Recognition of a Nocardia terpenica DoxX family membrane protein by a minibinder

A lone arginine stands out among the largely nonpolar helical residues of this site on the target, a DoxX family membrane protein from Nocardia terpenica. The binder has 94 residues and meets the site with two helices.

Target sequence: MAQRLFGLTLRLFGLGLAGTGAAHFLAPEPFDRLTAVAFPDETRRWTLSNGATELILGLAVASRRTRLVGLAGFLAYAAFLTQRLISTQNSQN

Starting binder: PPPTPDDRRFMRFMERLSRFWLLVFGVIALLPRRAIRRELRRGPGGRHRRRAARLAAALRGIIHAGRGLPRFLRRITAHIVRQAAEERERRARQ

Predicted structure:
């Protein structure tokens, strides 16, 4: 019972993440502005790369078979983005 | 200086993204609460109490993340728009 509800929660989160990732390819220009905060050089390339990553990880989290790998990947991706954001903002000071 | 049409389009985009994630986290937050209520109604027991406690902790974490994400998106949106305005002012002075 609790396992099914936890699985549904992760499925909803994963589908949301995959949808956000897919949106990078449908409307890359606003994502470019967001991406530039952490990746000011070659921003479009990073926008599309990050979109693909989020799409893949979102689908992986949404699927029960790949959920643990997807969660591990998402945590690594979130840590990478956080480190990159901090590093880029510090170098601009 | 007032935001440009491009800045307004970006701000609307970020608002839609924020509302989308508020919806996702809102649904998530409601589901675990209903599950916790059902687990407690099954009666007292060590395993059920510990499971309910872990689920409640996960729910609190999800709610906290849900509150933080829209605030973060608003802050980064304001930062981006402000930075663009400052760059325009700098170029106008040259």
């Amino acid at each position: 019972m609790a396992q099914r509800l936890f699985g549904l929660t992760l499925r909803l989160f994963g589908l949301g993440l995959a949808g956000t990732g897919a949106a990078h390819f449908l409307a890359p220009e606003p994502f470019d502005r967001l991406t530039a905060v952490a990746f000011p050089d070659e921003t479009r390339r990073w926008t599309l790369s990050n979109g693909a990553t989020e799409l893949i990880l979102g689908l992986a989290v949404a699927s029960r078979r790949t959920r643990l790998v997807g969660l591990a990947g998402f945590l690594a991706y979130a840590a990478f983005l956080t480190q990159r954001l901090i590093s880029t903002q510090n170098s601009q000071n | 200086p007032p935001p440009t049409p491009d800045d307004r389009r970006f701000m609307r985009f970020m608002e839609r993204l924020s509302r989308f994630w508020l919806l996702v986290f809102g649904v998530i937050a409601l589901l675990p609460r209903r599950a916790i209520r059902r687990e407690l109604r099954r009666g007292p027991g060590g395993r059920h109490r510990r499971r309910a406690a872990r689920l409640a902790a996960a729910l609190r974490g999800i709610i906290h993340a849900g509150r933080g994400l829209p605030r973060f998106l608003r802050r980064i949106t304001a930062h981006i728009v402000r930075q663009a305005a400052e760059e325009r002012e700098r170029r106008a002075r040259q």

Every verdict on binding here rests on a computed assessment of a predicted structure, with neither structures nor outcomes measured. Each variant is built from and compared with the reference, the best design so far. Replacements always refer to the binder.

1. F10Y/E39W alters a phenylalanine resting against target P30 and R33, and a glutamate grazing target M1 and A2. Modelled in complex with the target, this variant is seemingly a far weaker binder and is dropped. It has no reliable placement. The added hydroxyl may be awkward to bury, or the tryptophan too bulky, but their effects cannot be separated.

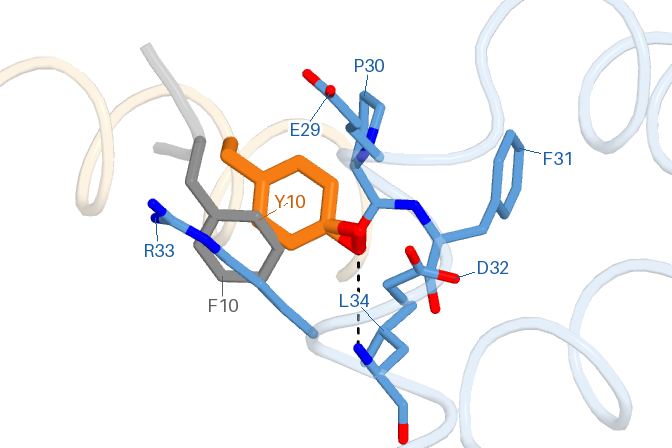
F10Y beside target P30, R33 and L34, with the old side chain gray, the new one orange and target residues blue. Only one of the repeated predictions is pictured each time, with dashes for its possible hydrogen bonds; a bond that most other predictions lack is treated as absent in the text.

2. W21E/H79E replaces a tryptophan that lies against target F13, G16 and L17 and hydrogen-bonds to target T20, along with a histidine brushing target Q89. When the pair is applied, binding should weaken greatly, so the reference stands. No dependable complex emerges. Putting a charge where a broad ring covers nonpolar surface is a likely cause, although H79E may contribute.

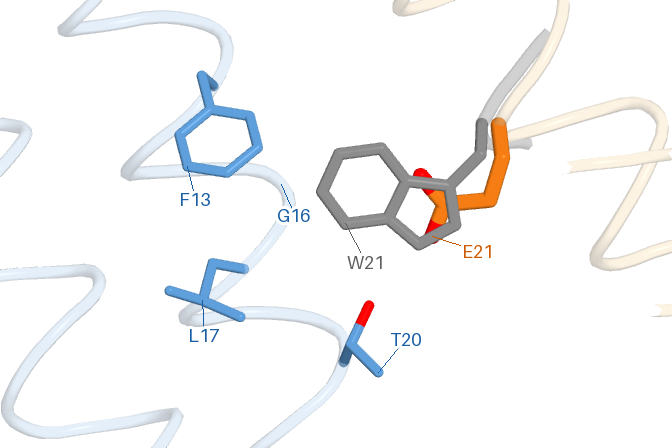
W21E overlaid on the reference pose, with target F13, G16, L17 and T20.

3. I80Y changes a second-helix isoleucine nestled against target R33, L34 and V37. So altered, the binder is predicted to bind much less readily, and isoleucine stays. The model cannot place the variant with confidence. A long, polar-tipped ring plausibly fits poorly where a compact aliphatic group sits.

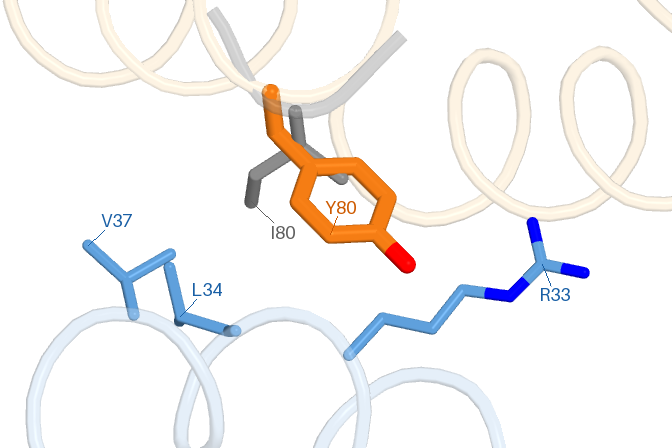
I80Y with target R33, L34 and V37.

4. W21V/I28M replaces the tryptophan over target G16 and an isoleucine touching target T9, L12 and F13. When these enter the reference, predicted binding is sharply weakened, and neither is kept. The binding geometry becomes uncertain. Valine is nonpolar but supplies neither the ring's area nor its hydrogen bond, which may explain the loss, though the flexible methionine could share responsibility.

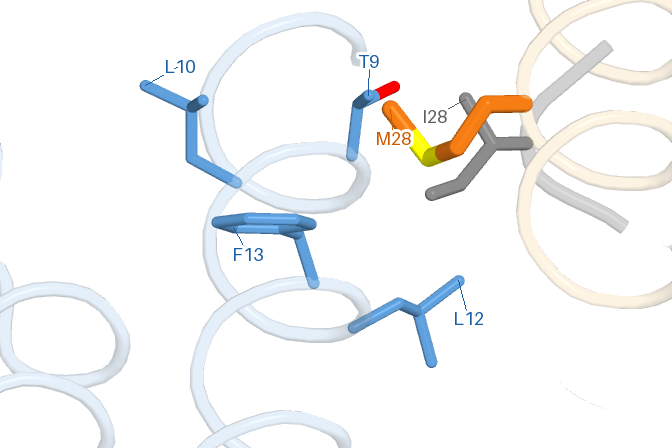
I28M overlaid on the reference pose, with target T9, L12 and F13.

5. H79Q/E89R changes the histidine that skims target Q89 and a glutamate with no lasting target contact. Taken together, these appear to disfavor binding in the model and are discarded. Neither new residue engages the target steadily. Losing so faint a contact hardly explains the decline, and the charge reversal may act indirectly.

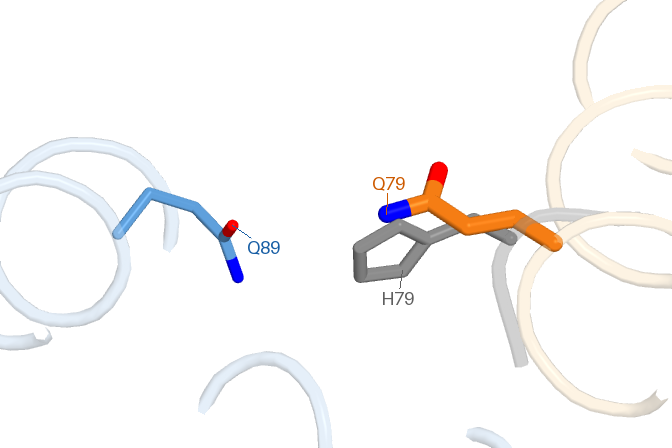
H79Q with target Q89.

6. D7Q replaces the aspartate that forms a salt bridge with target R33. For this variant, binding is expected to fall far below that of the reference, which keeps its aspartate. No trustworthy arrangement is found. Glutamine can hydrogen-bond but is neutral and longer, suggesting that charge pairing with the arginine helps to locate the binder.

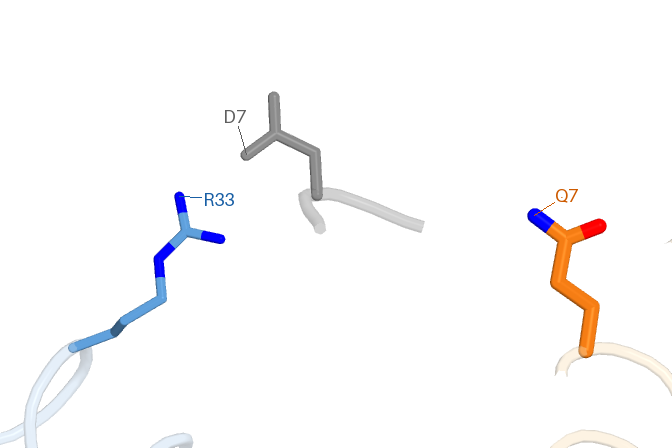
D7Q overlaid on the reference pose, with target R33.

7. I76D changes an isoleucine lying against target L34 and V37. The modelled variant is seemingly a much weaker binder and is set aside. Its position on the target is unresolved. A carboxylate would probably have to shed water beside these two hydrocarbon side chains without gaining a polar partner.

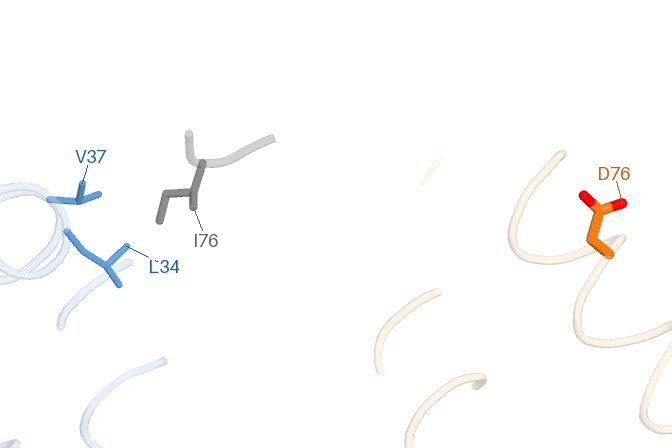
I76D overlaid on the reference pose, with target L34 and V37.

8. R38Y replaces a first-helix arginine that has no regular partner on the target. When it is applied, predicted binding strengthens, and the variant becomes the reference. The tyrosine also lacks a steady contact in this model, so the contacts do not explain the gain.

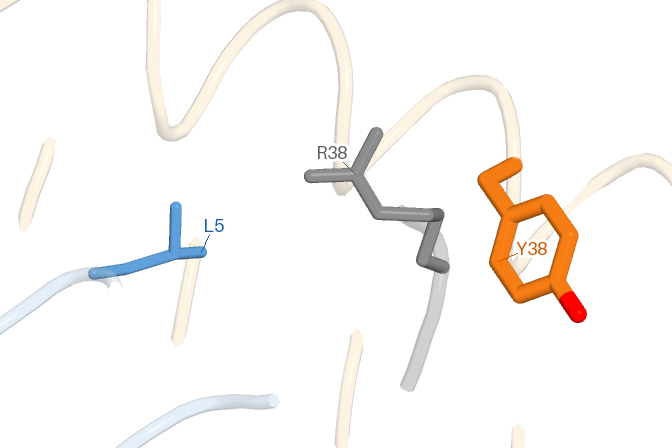
R38Y with target L5.

9. E15R reverses the charge of a residue that makes no persistent target contact. The binder is now predicted to bind about as before, and the replacement is not carried forward. The arginine finds no partner either, consistent with a position outside the interface.

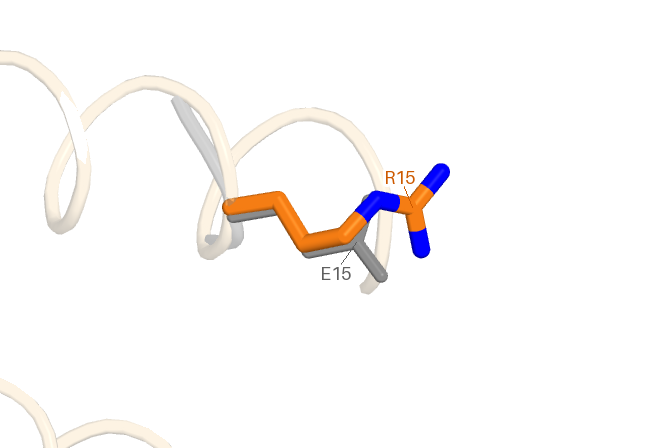
E15R, with no target residue near enough to be drawn.

10. W21T changes only the tryptophan that spans target F13, G16 and L17 and bonds to target T20. When it is introduced, computed binding is severely weakened, and the reference is retained. No convincing complex forms. This isolates the position and suggests that a small side chain, even one able to hydrogen-bond, cannot cover the shallow surface left by the target's glycine.

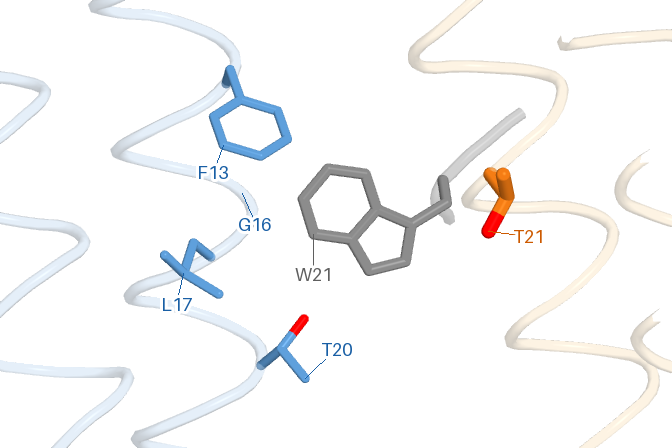
W21T overlaid on the reference pose, with target F13, G16, L17 and T20.

11. L17F/R74A replaces a leucine that just reaches target T20 and an arginine without stable target contact. As a pair, they appear to favor binding in the model, and both join R38Y in the reference. The new ring settles against target T20 and F31, while target L34 gains contact with binder F10 and loses it with binder I76. Better filling of the space is a plausible reason, but R74A may also help.

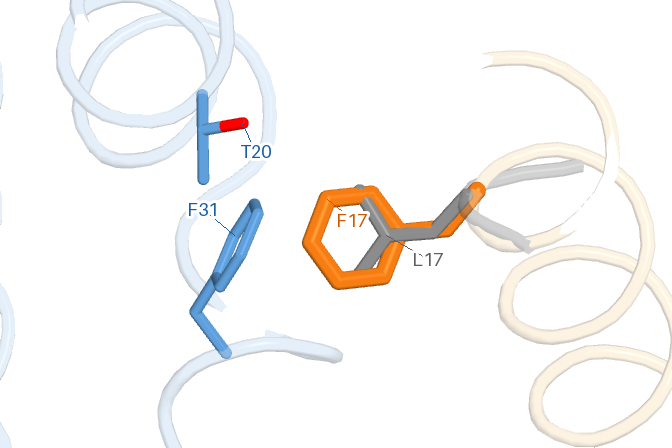
L17F with target T20 and F31.

12. I76V removes one carbon from the isoleucine now resting on target V37. Binding is expected to decrease relative to the reference, so isoleucine remains. Valine only grazes target L34, and a new contact between binder V27 and target L12 apparently fails to compensate. Together with I76D, this suggests that the position needs reach as well as nonpolar character.

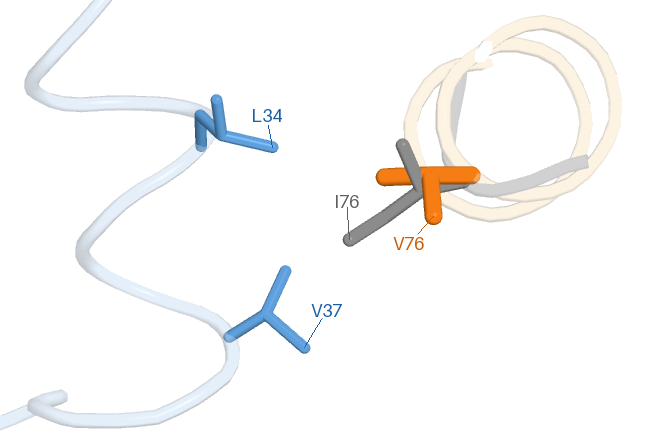
I76V with target L34 and V37.

13. T4I/F17L changes a loop threonine with no steady target contact and the phenylalanine against target T20 and F31. In the modelled complex, this variant is seemingly a far weaker binder and is not kept. It takes up no reliable position. Losing the ring may matter, but earlier designs dock with leucine here, so T4I or the altered background could also be involved.

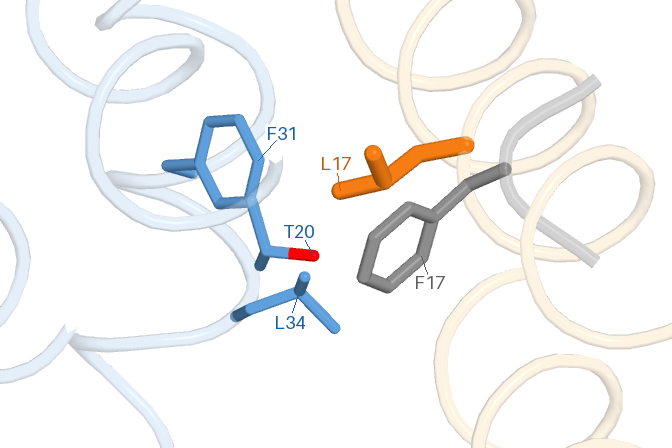
F17L overlaid on the reference pose, with target T20, F31 and L34.

14. F10M replaces the ring that now touches target P30, R33 and L34. With this replacement, binding should weaken markedly, and phenylalanine is retained. The prediction offers no secure placement. Methionine preserves hydrophobicity, so the loss points to a need for a flat, rigid face against the proline and its neighbors.

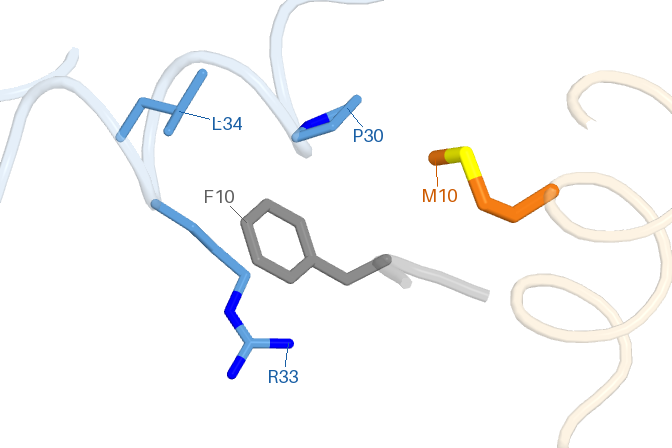
F10M overlaid on the reference pose, with target P30, R33 and L34.

15. P32W replaces a first-helix proline that has no sustained target contact. The binder is now predicted to bind more readily, and this variant becomes the reference. Tryptophan lies against target L5 and F6 and hydrogen-bonds to target T9. Binder A35 regains its starting contact with target L5, while binder I28 loses target F13. The gain probably reflects the added surface and hydrogen bond, and removing proline may also steady the helix.

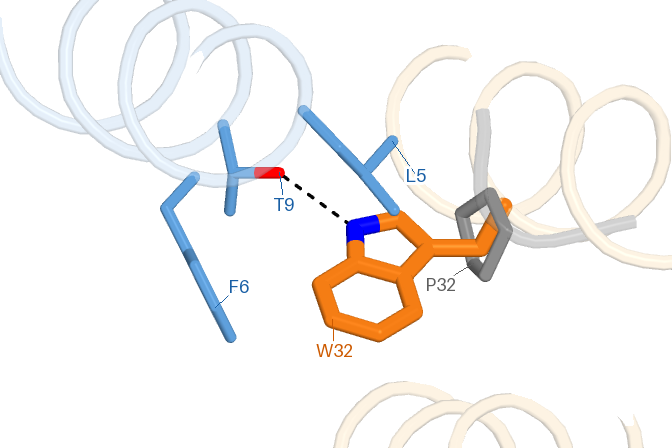
P32W with target L5, F6 and T9.

16. F13V/I80Y changes the binder phenylalanine against target P30 and F31, and the isoleucine against target R33, L34 and V37. When both are introduced, predicted binding is greatly weakened, and the reference stands. Valine loses target F31 and tyrosine loses target L34. Salt bridges appear from binder D6 to target R33 and from binder R9 to target E29, but seemingly cannot offset the poorer packing. I80Y already fares badly alone, so the cost of F13V is uncertain.

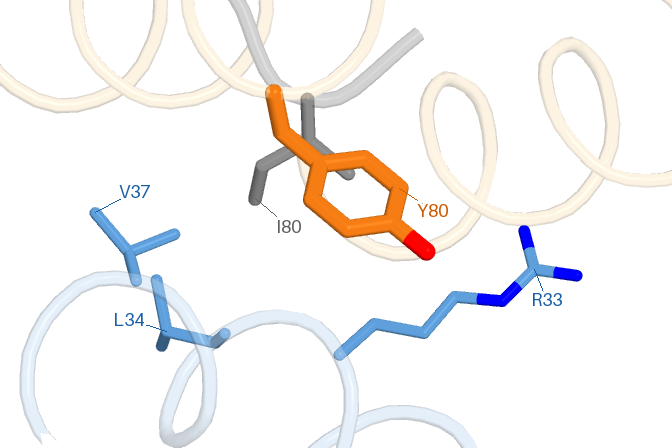
I80Y with target R33, L34 and V37.

17. D6T/L31I replaces an aspartate at the fringe of target R33 and a leucine against target L8. Together they appear binding-neutral in the model and are not adopted. Both new residues preserve those contacts, and binder I76 recovers target L34. The aspartate's charge seems dispensable, and either aliphatic isomer appears to suit the target's leucine.

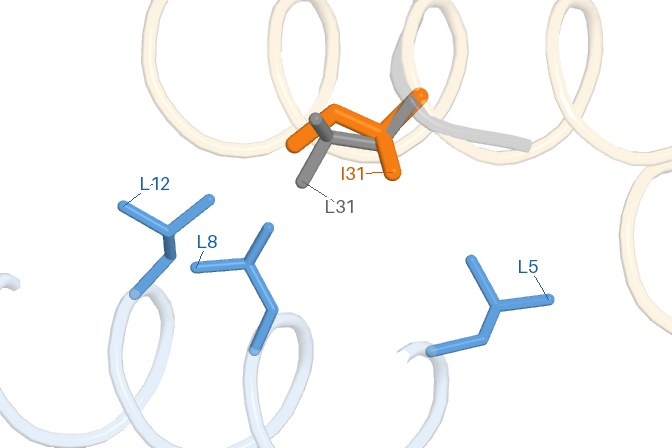
L31I with target L5, L8 and L12.

18. F20M replaces a ring lying over target G16. Binding is expected to stay level with the reference, which is left unchanged. Methionine makes only glancing contact with target G16 and T20, suggesting that close packing here contributes little.

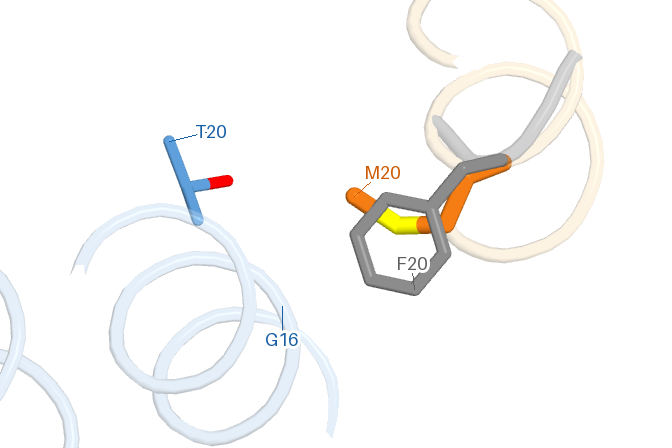
F20M with target G16 and T20.

The best design overall is variant 15, carrying L17F/P32W/R38Y/R74A. It is predicted to bind far better than the starting binder, through a confidently modelled interface. In this final model, binder Y38 rests against target M1, and binder F17 keeps target T20 as its clear partner.

Final binder: PPPTPDDRRFMRFMERFSRFWLLVFGVIALLWRRAIRYELRRGPGGRHRRRAARLAAALRGIIHAGRGLPRFLARITAHIVRQAAEERERRARQ

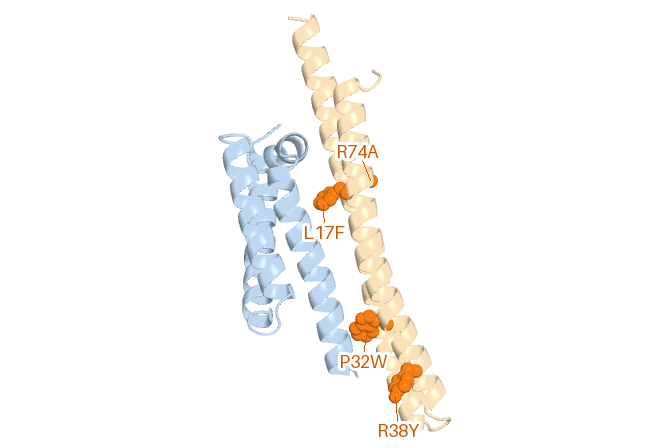
The whole final complex, with the target pale blue, the binder pale orange and side chains that differ from the start as orange spheres.

The predictions favor a long nonpolar binder face with a few polar anchors. Around target R33, they favor aspartate at binder position 7 for the salt bridge, phenylalanine at 10, and isoleucines at 76 and 80 beside target L34 and V37. Along the target's first helix, they favor tryptophans at binder positions 21 and 32, each combining broad packing with a hydrogen bond to a threonine. Tyrosine at binder position 38 is favored for less obvious reasons, while support for phenylalanines at 13 and 17 and alanine at 74 comes only from paired replacements.

Binder positions 6, 15, 20 and 31 tolerate the replacements tried. The predictions argue against shrinking binder W21 or I76, putting a carboxylate into the nonpolar face, neutralizing binder D7, exchanging the ring of binder F10 for a flexible chain, or enlarging binder I80 to tyrosine.